Biochemist: The target is an HMA domain-containing protein from Vibrio.

Target sequence: MNLCSCTIVLKNNHTMTFDNVEQTLGIIDEHGVNNIDNITIATSDGKNTLSYNNLSIEESIESLMSL

Starting nanobody, numbered sequentially: QVQLQESGGGLVQPGGSLRLSCAASGFTVSDSFTYWVRQAPEKGLEWVSTIFSKEGGTYYKDSVKGRFTVSRDNAKNTLYLQMNSLKPEDAAQYYCAKLGFYYDSSGNPIEGEEYRGQGTQVTVSS

Folding the sequences together gives this model.
Amino acid sequence: MNLCSCTIVLKNNHTMTFDNVEQTLGIIDEHGVNNIDNITIATSDGKNTLSYNNLSIEESIESLMSL
Amino acid sequence: QVQLQESGGGLVQPGGSLRLSCAASGFTVSDSFTYWVRQAPEKGLEWVSTIFSKEGGTYYKDSVKGRFTVSRDNAKNTLYLQMNSLKPEDAAQYYCAKLGFYYDSSGNPIEGEEYRGQGTQVTVSS
Repeated sequence: MNLCSCTIVLKNNHTMTFDNVEQTLGIIDEHGVNNIDNITIATSDGKNTLSYNNLSIEESIESLMSL
Repeated sequence: QVQLQESGGGLVQPGGSLRLSCAASGFTVSDSFTYWVRQAPEKGLEWVSTIFSKEGGTYYKDSVKGRFTVSRDNAKNTLYLQMNSLKPEDAAQYYCAKLGFYYDSSGNPIEGEEYRGQGTQVTVSS
């Protein structure tokens, strides 16, 4: 599985999208987990795309680290 | 100038332990997003472990969970990776890295530059 995109929605409804795991994790750390409302992760195995948007912030970080 | 210098690599038998150090200068480790990556011969960079600056949380690649521990010493401005129960597949050049950020006109952090050291070699021989 490879990362296609990761979309971060802040509690003020500002939205950011990244395609790089390190940058995504760094942005999460810089804003602070308490300021994040939602994270959506889209991955691909080369044929199919899977999207996750019901994970906790910690689960999202774990998912990004396993790619 | 930002500098990262890894040390502590070496030759170890399977099941052995090593502690890697990453001495940082030009920035404060506790204020920065820092992480460990590794690269085996003829392979790409692989994420190993991440430590968050704000809450101090730590995260690990599944293949190293329970065996590796990332930490930092703020007084020495140094990042560590304690590696236990080493396996042949852990053999690699290990790098510590940090991300910088740029800020947009609204003050939101956006992606910036990665800084990485020269690495330290870990060899696991049977």

Structural biologist: All structures and binding outcomes here are computer predictions, not measurements.

Biochemist: What does F33N/F52R do to the nanobody?

Structural biologist: Computed binding goes down sharply. In the parent, the best design so far, Phe33 in CDR1 lies against the target's Leu25, Gly26 and Asp29, and Phe52 in CDR2 against its Ile28, Asp29 and Ile61. The variant has no reliable pose. Replacing both rings with polar groups probably spoils hydrophobic packing, though neither change can be blamed alone.

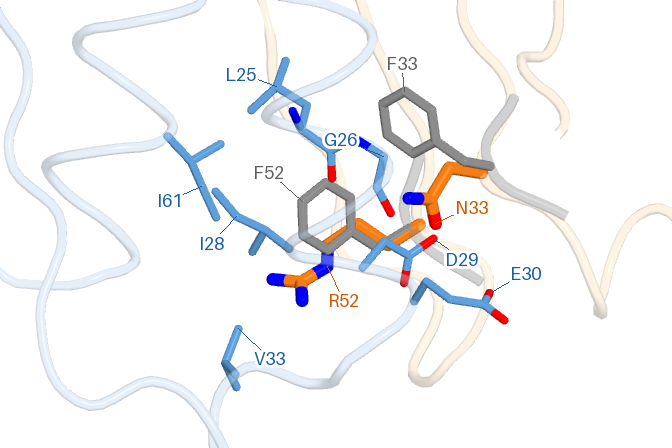
F33N/F52R laid onto the parent's pose, with old side chains gray, new ones orange and target residues, including Leu25, Asp29 and Ile61, blue. These views use one predicted model apiece and draw its polar contacts as dashes; the text goes by what most predictions agree on, which may be fewer bonds.

Biochemist: And S53E, in CDR2?

Structural biologist: Predicted binding holds about level, so the parent stays. Glu53 keeps the backbone hydrogen bond to target Asp29, but trades serine's side-chain bond for a meeting of like charges. The pose shifts, and new packing on the target's Ile61, Glu62 and Met65 may compensate.

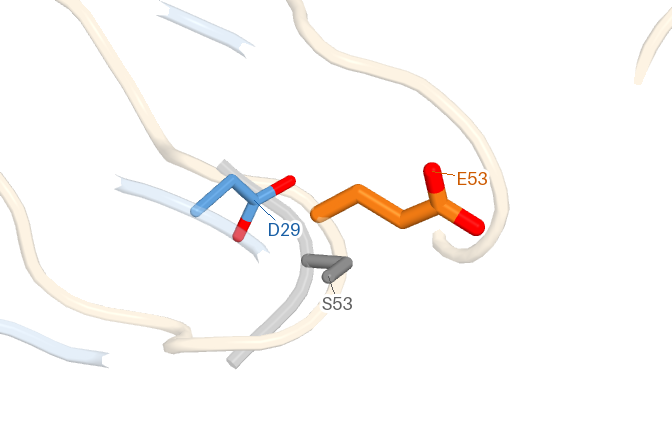
S53E beside target Asp29.

Biochemist: What about I110M, in CDR3?

Structural biologist: It makes little difference to the prediction and is not kept. Ile110 only grazes target Ile27, and methionine finds no lasting contact, so this position seems peripheral.

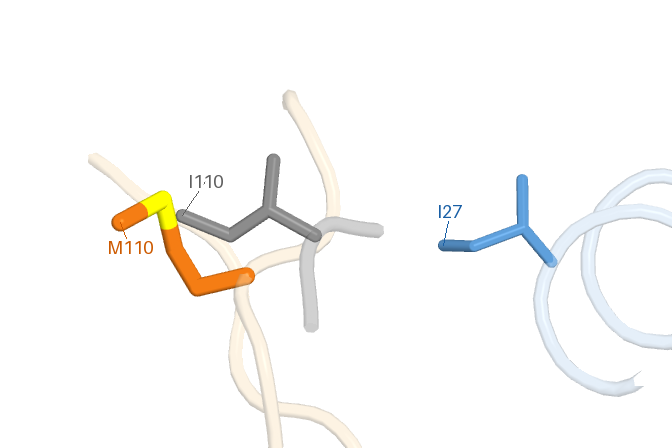
I110M with target Ile27.

Biochemist: How does F52H/P109Y fare?

Structural biologist: It roughly ties in the prediction, and the parent stands. In a different pose, His52 hydrogen-bonds to the target's Asp29 backbone but leaves its Ile28 and Ile61. In CDR3, Pro109 rests on target Ile27, Glu30 and His31, whereas Tyr109 meets target Gln23 and bonds to its backbone. New hydrogen bonds may balance lost packing.

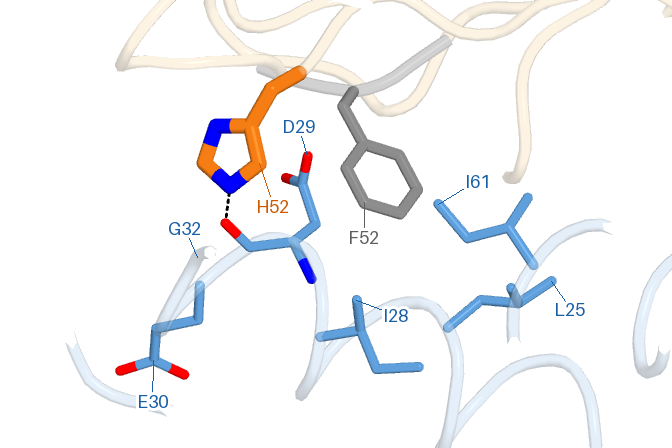
F52H with target Ile28, Asp29 and Ile61.

Biochemist: And Y59L?

Structural biologist: Computed binding is essentially unchanged, so Tyr59 stays. This CDR2 ring contacts the target's Glu58, Ile61 and Glu62. Leucine, in another pose, contacts its Ile57, Glu58 and Ile61, suggesting that either side chain can cover this helical surface.

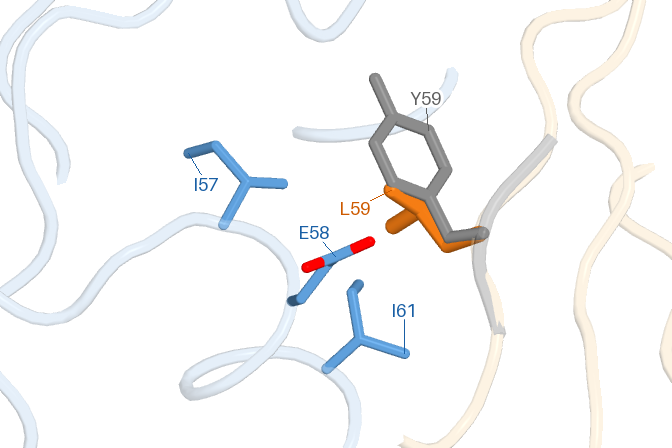
Y59L near target Ile57, Glu58 and Ile61, with the parent laid onto the new pose.

Biochemist: What happens with F101Y/P109L?

Structural biologist: Computed binding goes up, and this becomes the parent. Phe101 in CDR3 lies on the target's Gly26, Ile27 and Glu30; tyrosine keeps the Gly26 contact and adds a hydrogen bond to target Asp29. Leu109 settles against target Gln23 and Ile27. The pose also shifts, bringing the binder's Phe33 and Tyr35 onto target Met65. Either change could be responsible.

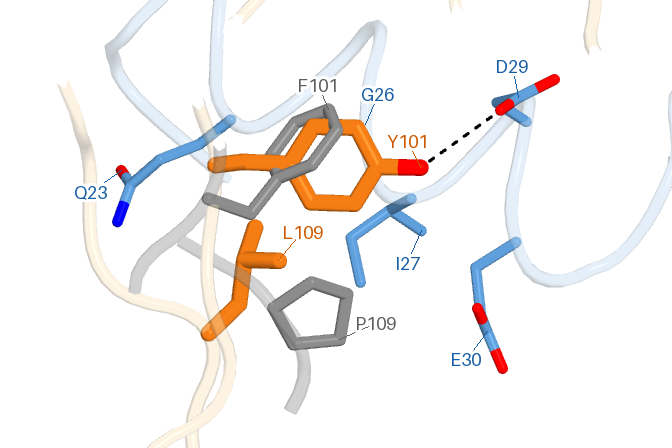
F101Y/P109L near target Gln23, Gly26, Ile27 and Asp29, with the previous parent laid onto the new pose.

Biochemist: What does the charge reversal E114R do?

Structural biologist: It is predicted to boost binding and is carried forward. Glu114 in CDR3 has no stable contact in the parent, whereas arginine lies against target Glu22 and forms a salt bridge with it. A positive side chain plausibly suits this acidic spot.

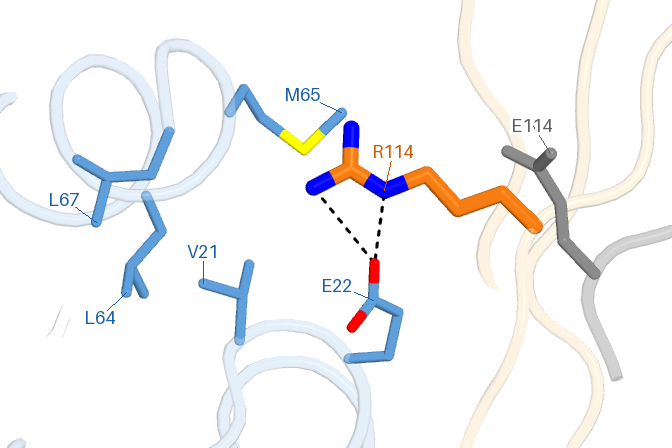
E114R with target Val21, Glu22 and Met65.

Biochemist: And S53H?

Structural biologist: That comes out behind in the prediction, so serine stays. Histidine keeps both of serine's hydrogen bonds to target Asp29 and adds packing there, so the contacts do not explain the loss.

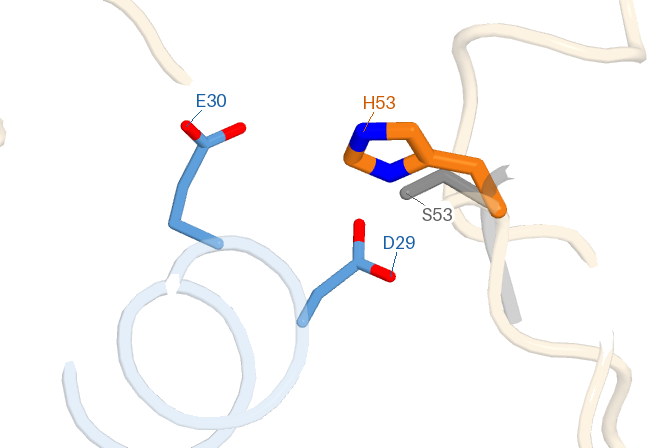
S53H beside target Asp29 and Glu30.

Biochemist: How about L99W/L109V, both in CDR3?

Structural biologist: Predicted binding hardly moves, and neither is kept. Leu99 touches the target's Glu22 and Leu25, while tryptophan touches its Asn20 and Glu22. Valine loses the hold Leu109 now has on target Gln23 and Gly26, including a backbone hydrogen bond to Gln23. Both changes may be tolerated, or their effects may cancel.

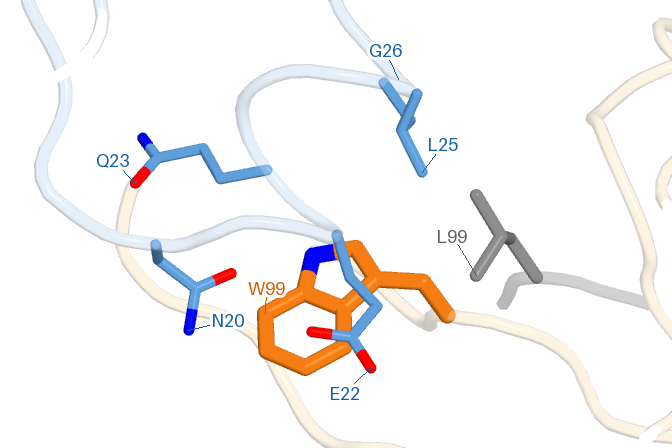
L99W with target Asn20, Glu22 and Leu25.

Biochemist: And L109H alone?

Structural biologist: It is predicted to diminish binding, so leucine remains. Histidine leaves the target's Gln23 and Gly26 for its Ile27, and the pose shifts, taking the binder's Phe33 and Tyr35 off target Met65. Since the valine variant loses the same local contacts at no net cost, the wider rearrangement may matter more.

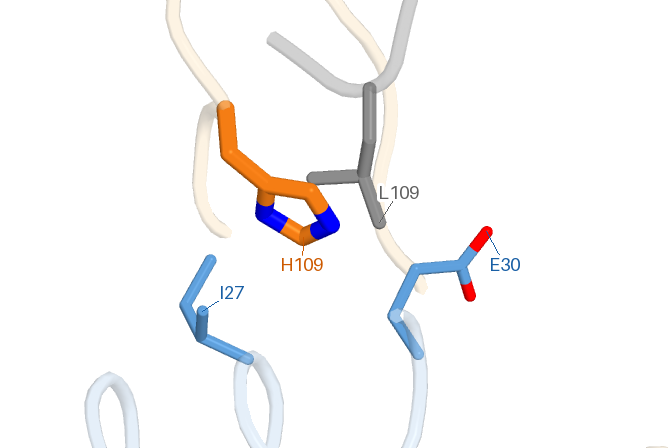
L109H near target Ile27 and Glu30, with the parent laid onto the new pose.

Biochemist: What comes of E111G?

Structural biologist: It comes out ahead in the prediction and becomes the parent. Glu111 in CDR3 only brushes target Gln23, and glycine only brushes target Asn20 and Gln23. Elsewhere, the binder's Tyr59 gains target Val33, and its Tyr101 bonds to target Asp29. Removing a negative charge near an acidic target may help, as may a more flexible loop.

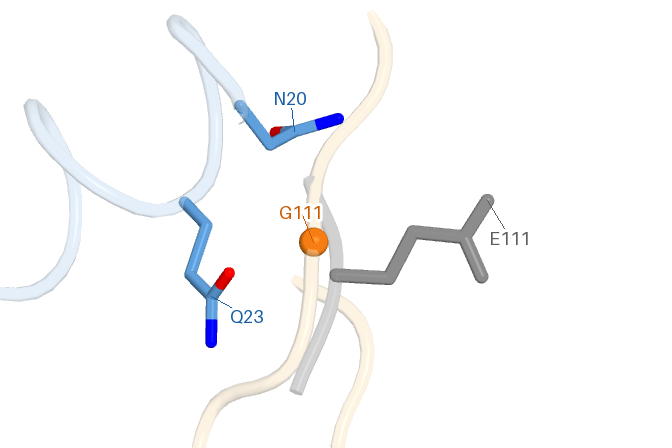
E111G with target Asn20 and Gln23.

Biochemist: And next door, G112H?

Structural biologist: Computed binding falls steeply, so Gly112 stays. Glycine skims the target's Glu22 and Gln23, while histidine packs and hydrogen-bonds with its Asn20. But the pose shifts, parting binder Leu99 from target Leu25 and the binder's framework Trp47 from target Ile61. The loop may need glycine's small size or backbone freedom here.

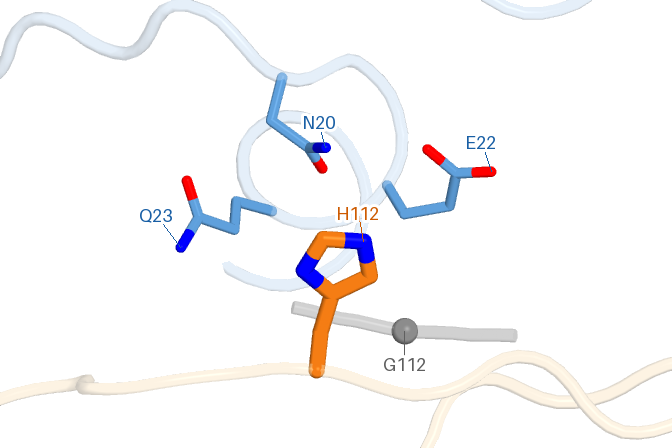
G112H with target Asn20, Glu22 and Gln23.

Biochemist: What does F52M/G111E give?

Structural biologist: A large drop in predicted binding, and the parent stands. Methionine keeps Phe52's contacts with target Ile28 and Asp29 but loses those with target Val33 and Ile61. Glu111 finds no steady partner. Its return undoes a favorable change and is a likely culprit, though this step cannot separate the two.

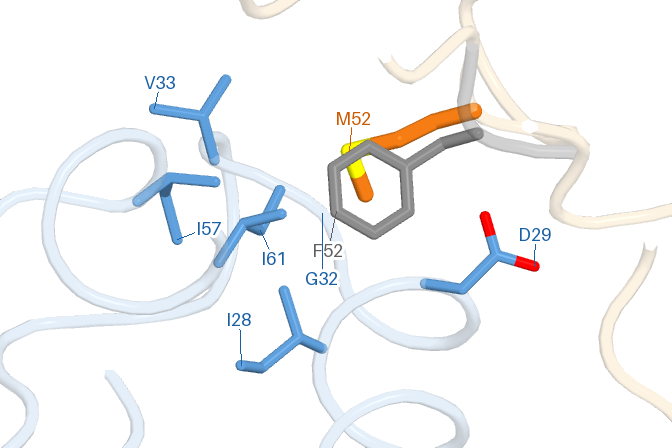
F52M with target Ile28, Asp29, Val33 and Ile61.

Biochemist: And F52M/Y101F?

Structural biologist: The prediction is about even, so the parent is retained. Met52 sheds the same contacts as before, and Phe101 stays on target Gly26 without tyrosine's bond to target Asp29. Methionine is tolerated in this pairing, which points toward Glu111 as the previous step's problem.

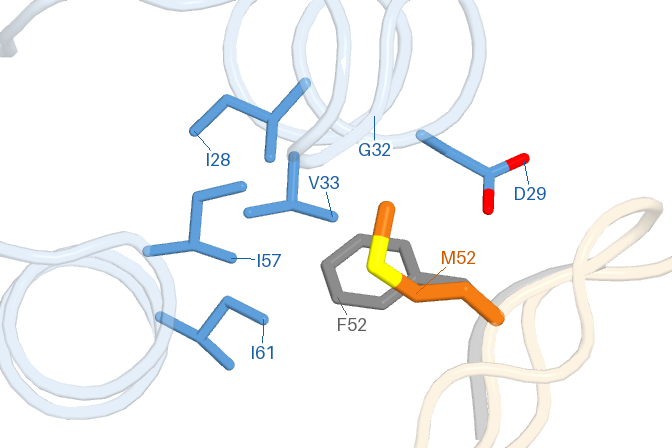
F52M amid target Ile28, Asp29, Val33 and Ile61.

Biochemist: How does L99R do?

Structural biologist: It comes out far behind in the prediction and is dropped. Arginine keeps leucine's contacts with the target's Glu22 and Leu25, adding a salt bridge to that glutamate and a hydrogen bond to the target's Met65 backbone. Those gains do not explain the result; perhaps burying a charge costs more than they repay.

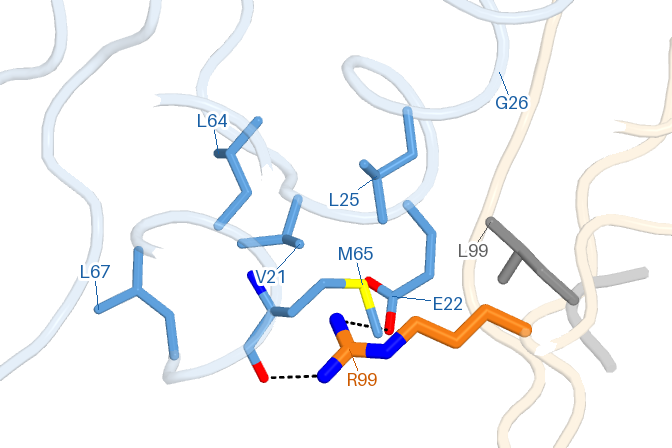
L99R with target Glu22, Leu25 and Met65.

Biochemist: What about G57P/Y101F?

Structural biologist: Computed binding rises, making this the parent. Gly57 in CDR2 has no consistent contact, whereas proline rests on target Val33 and may stiffen the loop. Phe101 keeps target Gly26 and gives up target Asp29. The added hydrophobic contact is a plausible cause, but no variant tests proline alone.

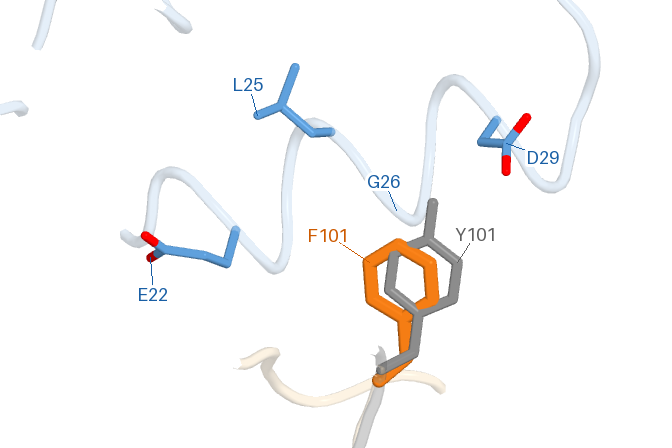
Y101F with target Leu25, Gly26 and Asp29.

Biochemist: And F101Y/G111E?

Structural biologist: The pair is predicted to diminish binding greatly and is not kept. Either ring at binder position 101 lies on target Gly26, and Glu111 merely grazes target Asn20, so the contacts say little. Both steps that restore Glu111 fare badly, however, consistent with a cost from its charge or its effect on the loop.

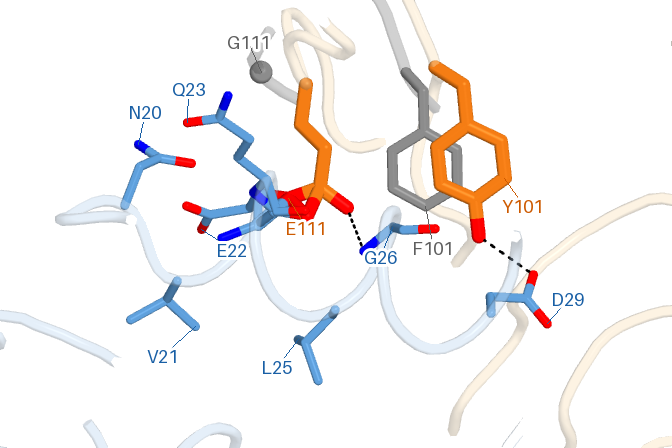
F101Y/G111E with target Asn20, Gln23 and Gly26.

Biochemist: What happens with L99N?

Structural biologist: Computed binding goes down a long way, so leucine stays. Asparagine exchanges packing on target Leu25 for hydrogen bonds to the side chain and backbone of target Glu22. With arginine also poor and tryptophan tolerated in a pair, this position appears to want a hydrophobic side chain.

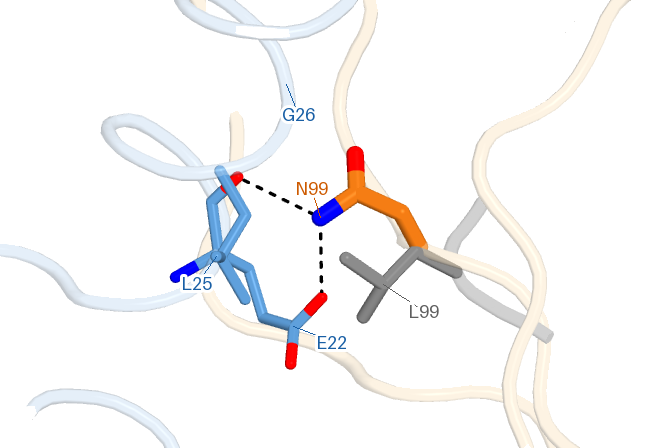
L99N with target Glu22, Leu25 and Gly26.

Biochemist: And R114F?

Structural biologist: It falls behind the parent in the prediction. Phenylalanine still leans on target Glu22 but cannot form arginine's salt bridge, suggesting that the charge matters beyond the packing.

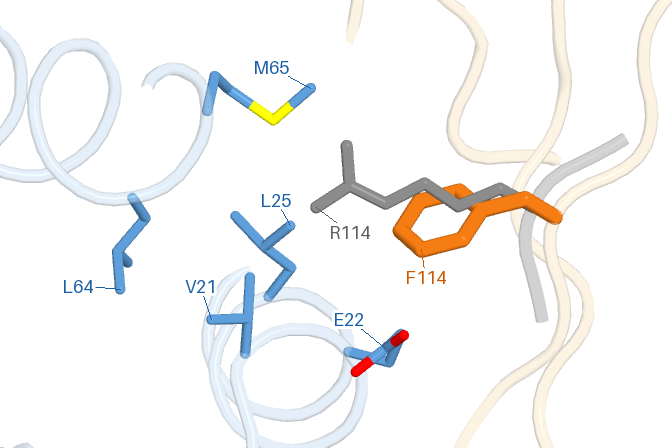
R114F with target Val21, Glu22 and Met65.

Biochemist: Which design is best overall?

Structural biologist: The one carrying G57P/P109L/E111G/E114R, with position 101 back at phenylalanine. Its predicted binding is far above the start's, and its interface is modelled with confidence.

Final sequence: QVQLQESGGGLVQPGGSLRLSCAASGFTVSDSFTYWVRQAPEKGLEWVSTIFSKEGPTYYKDSVKGRFTVSRDNAKNTLYLQMNSLKPEDAAQYYCAKLGFYYDSSGNLIGGERYRGQGTQVTVSS

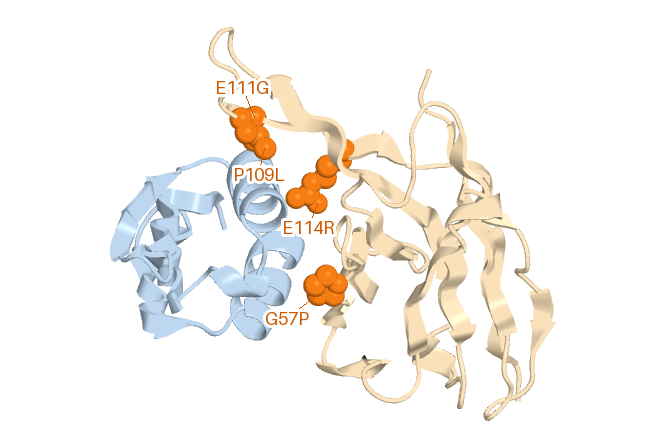
The final complex, with the target pale blue, the binder pale orange and side chains that differ from the start as orange spheres.

Biochemist: So what does this target want from a binder?

Structural biologist: The predictions favor hydrophobic and aromatic cover for its helices. The binder's Phe33, Tyr35 and Trp47 gather around target Met65, while its Phe52, Pro57 and Tyr59 together cover the target's Ile28, Val33, Ile57 and Ile61. From CDR3, Leu99 meets target Leu25, Phe101 meets target Gly26, and Leu109 meets target Gln23 and Gly26.

They also favor well-placed polar partners, with binder Ser53 hydrogen-bonding to target Asp29 and binder Arg114 pairing with target Glu22, along with glycine at binder positions 111 and 112. In the binder, they argue against making 33 and 52 polar together, arginine or asparagine at 99, glutamate at 111, and histidine at 53, 109 or 112, even where such changes add hydrogen bonds.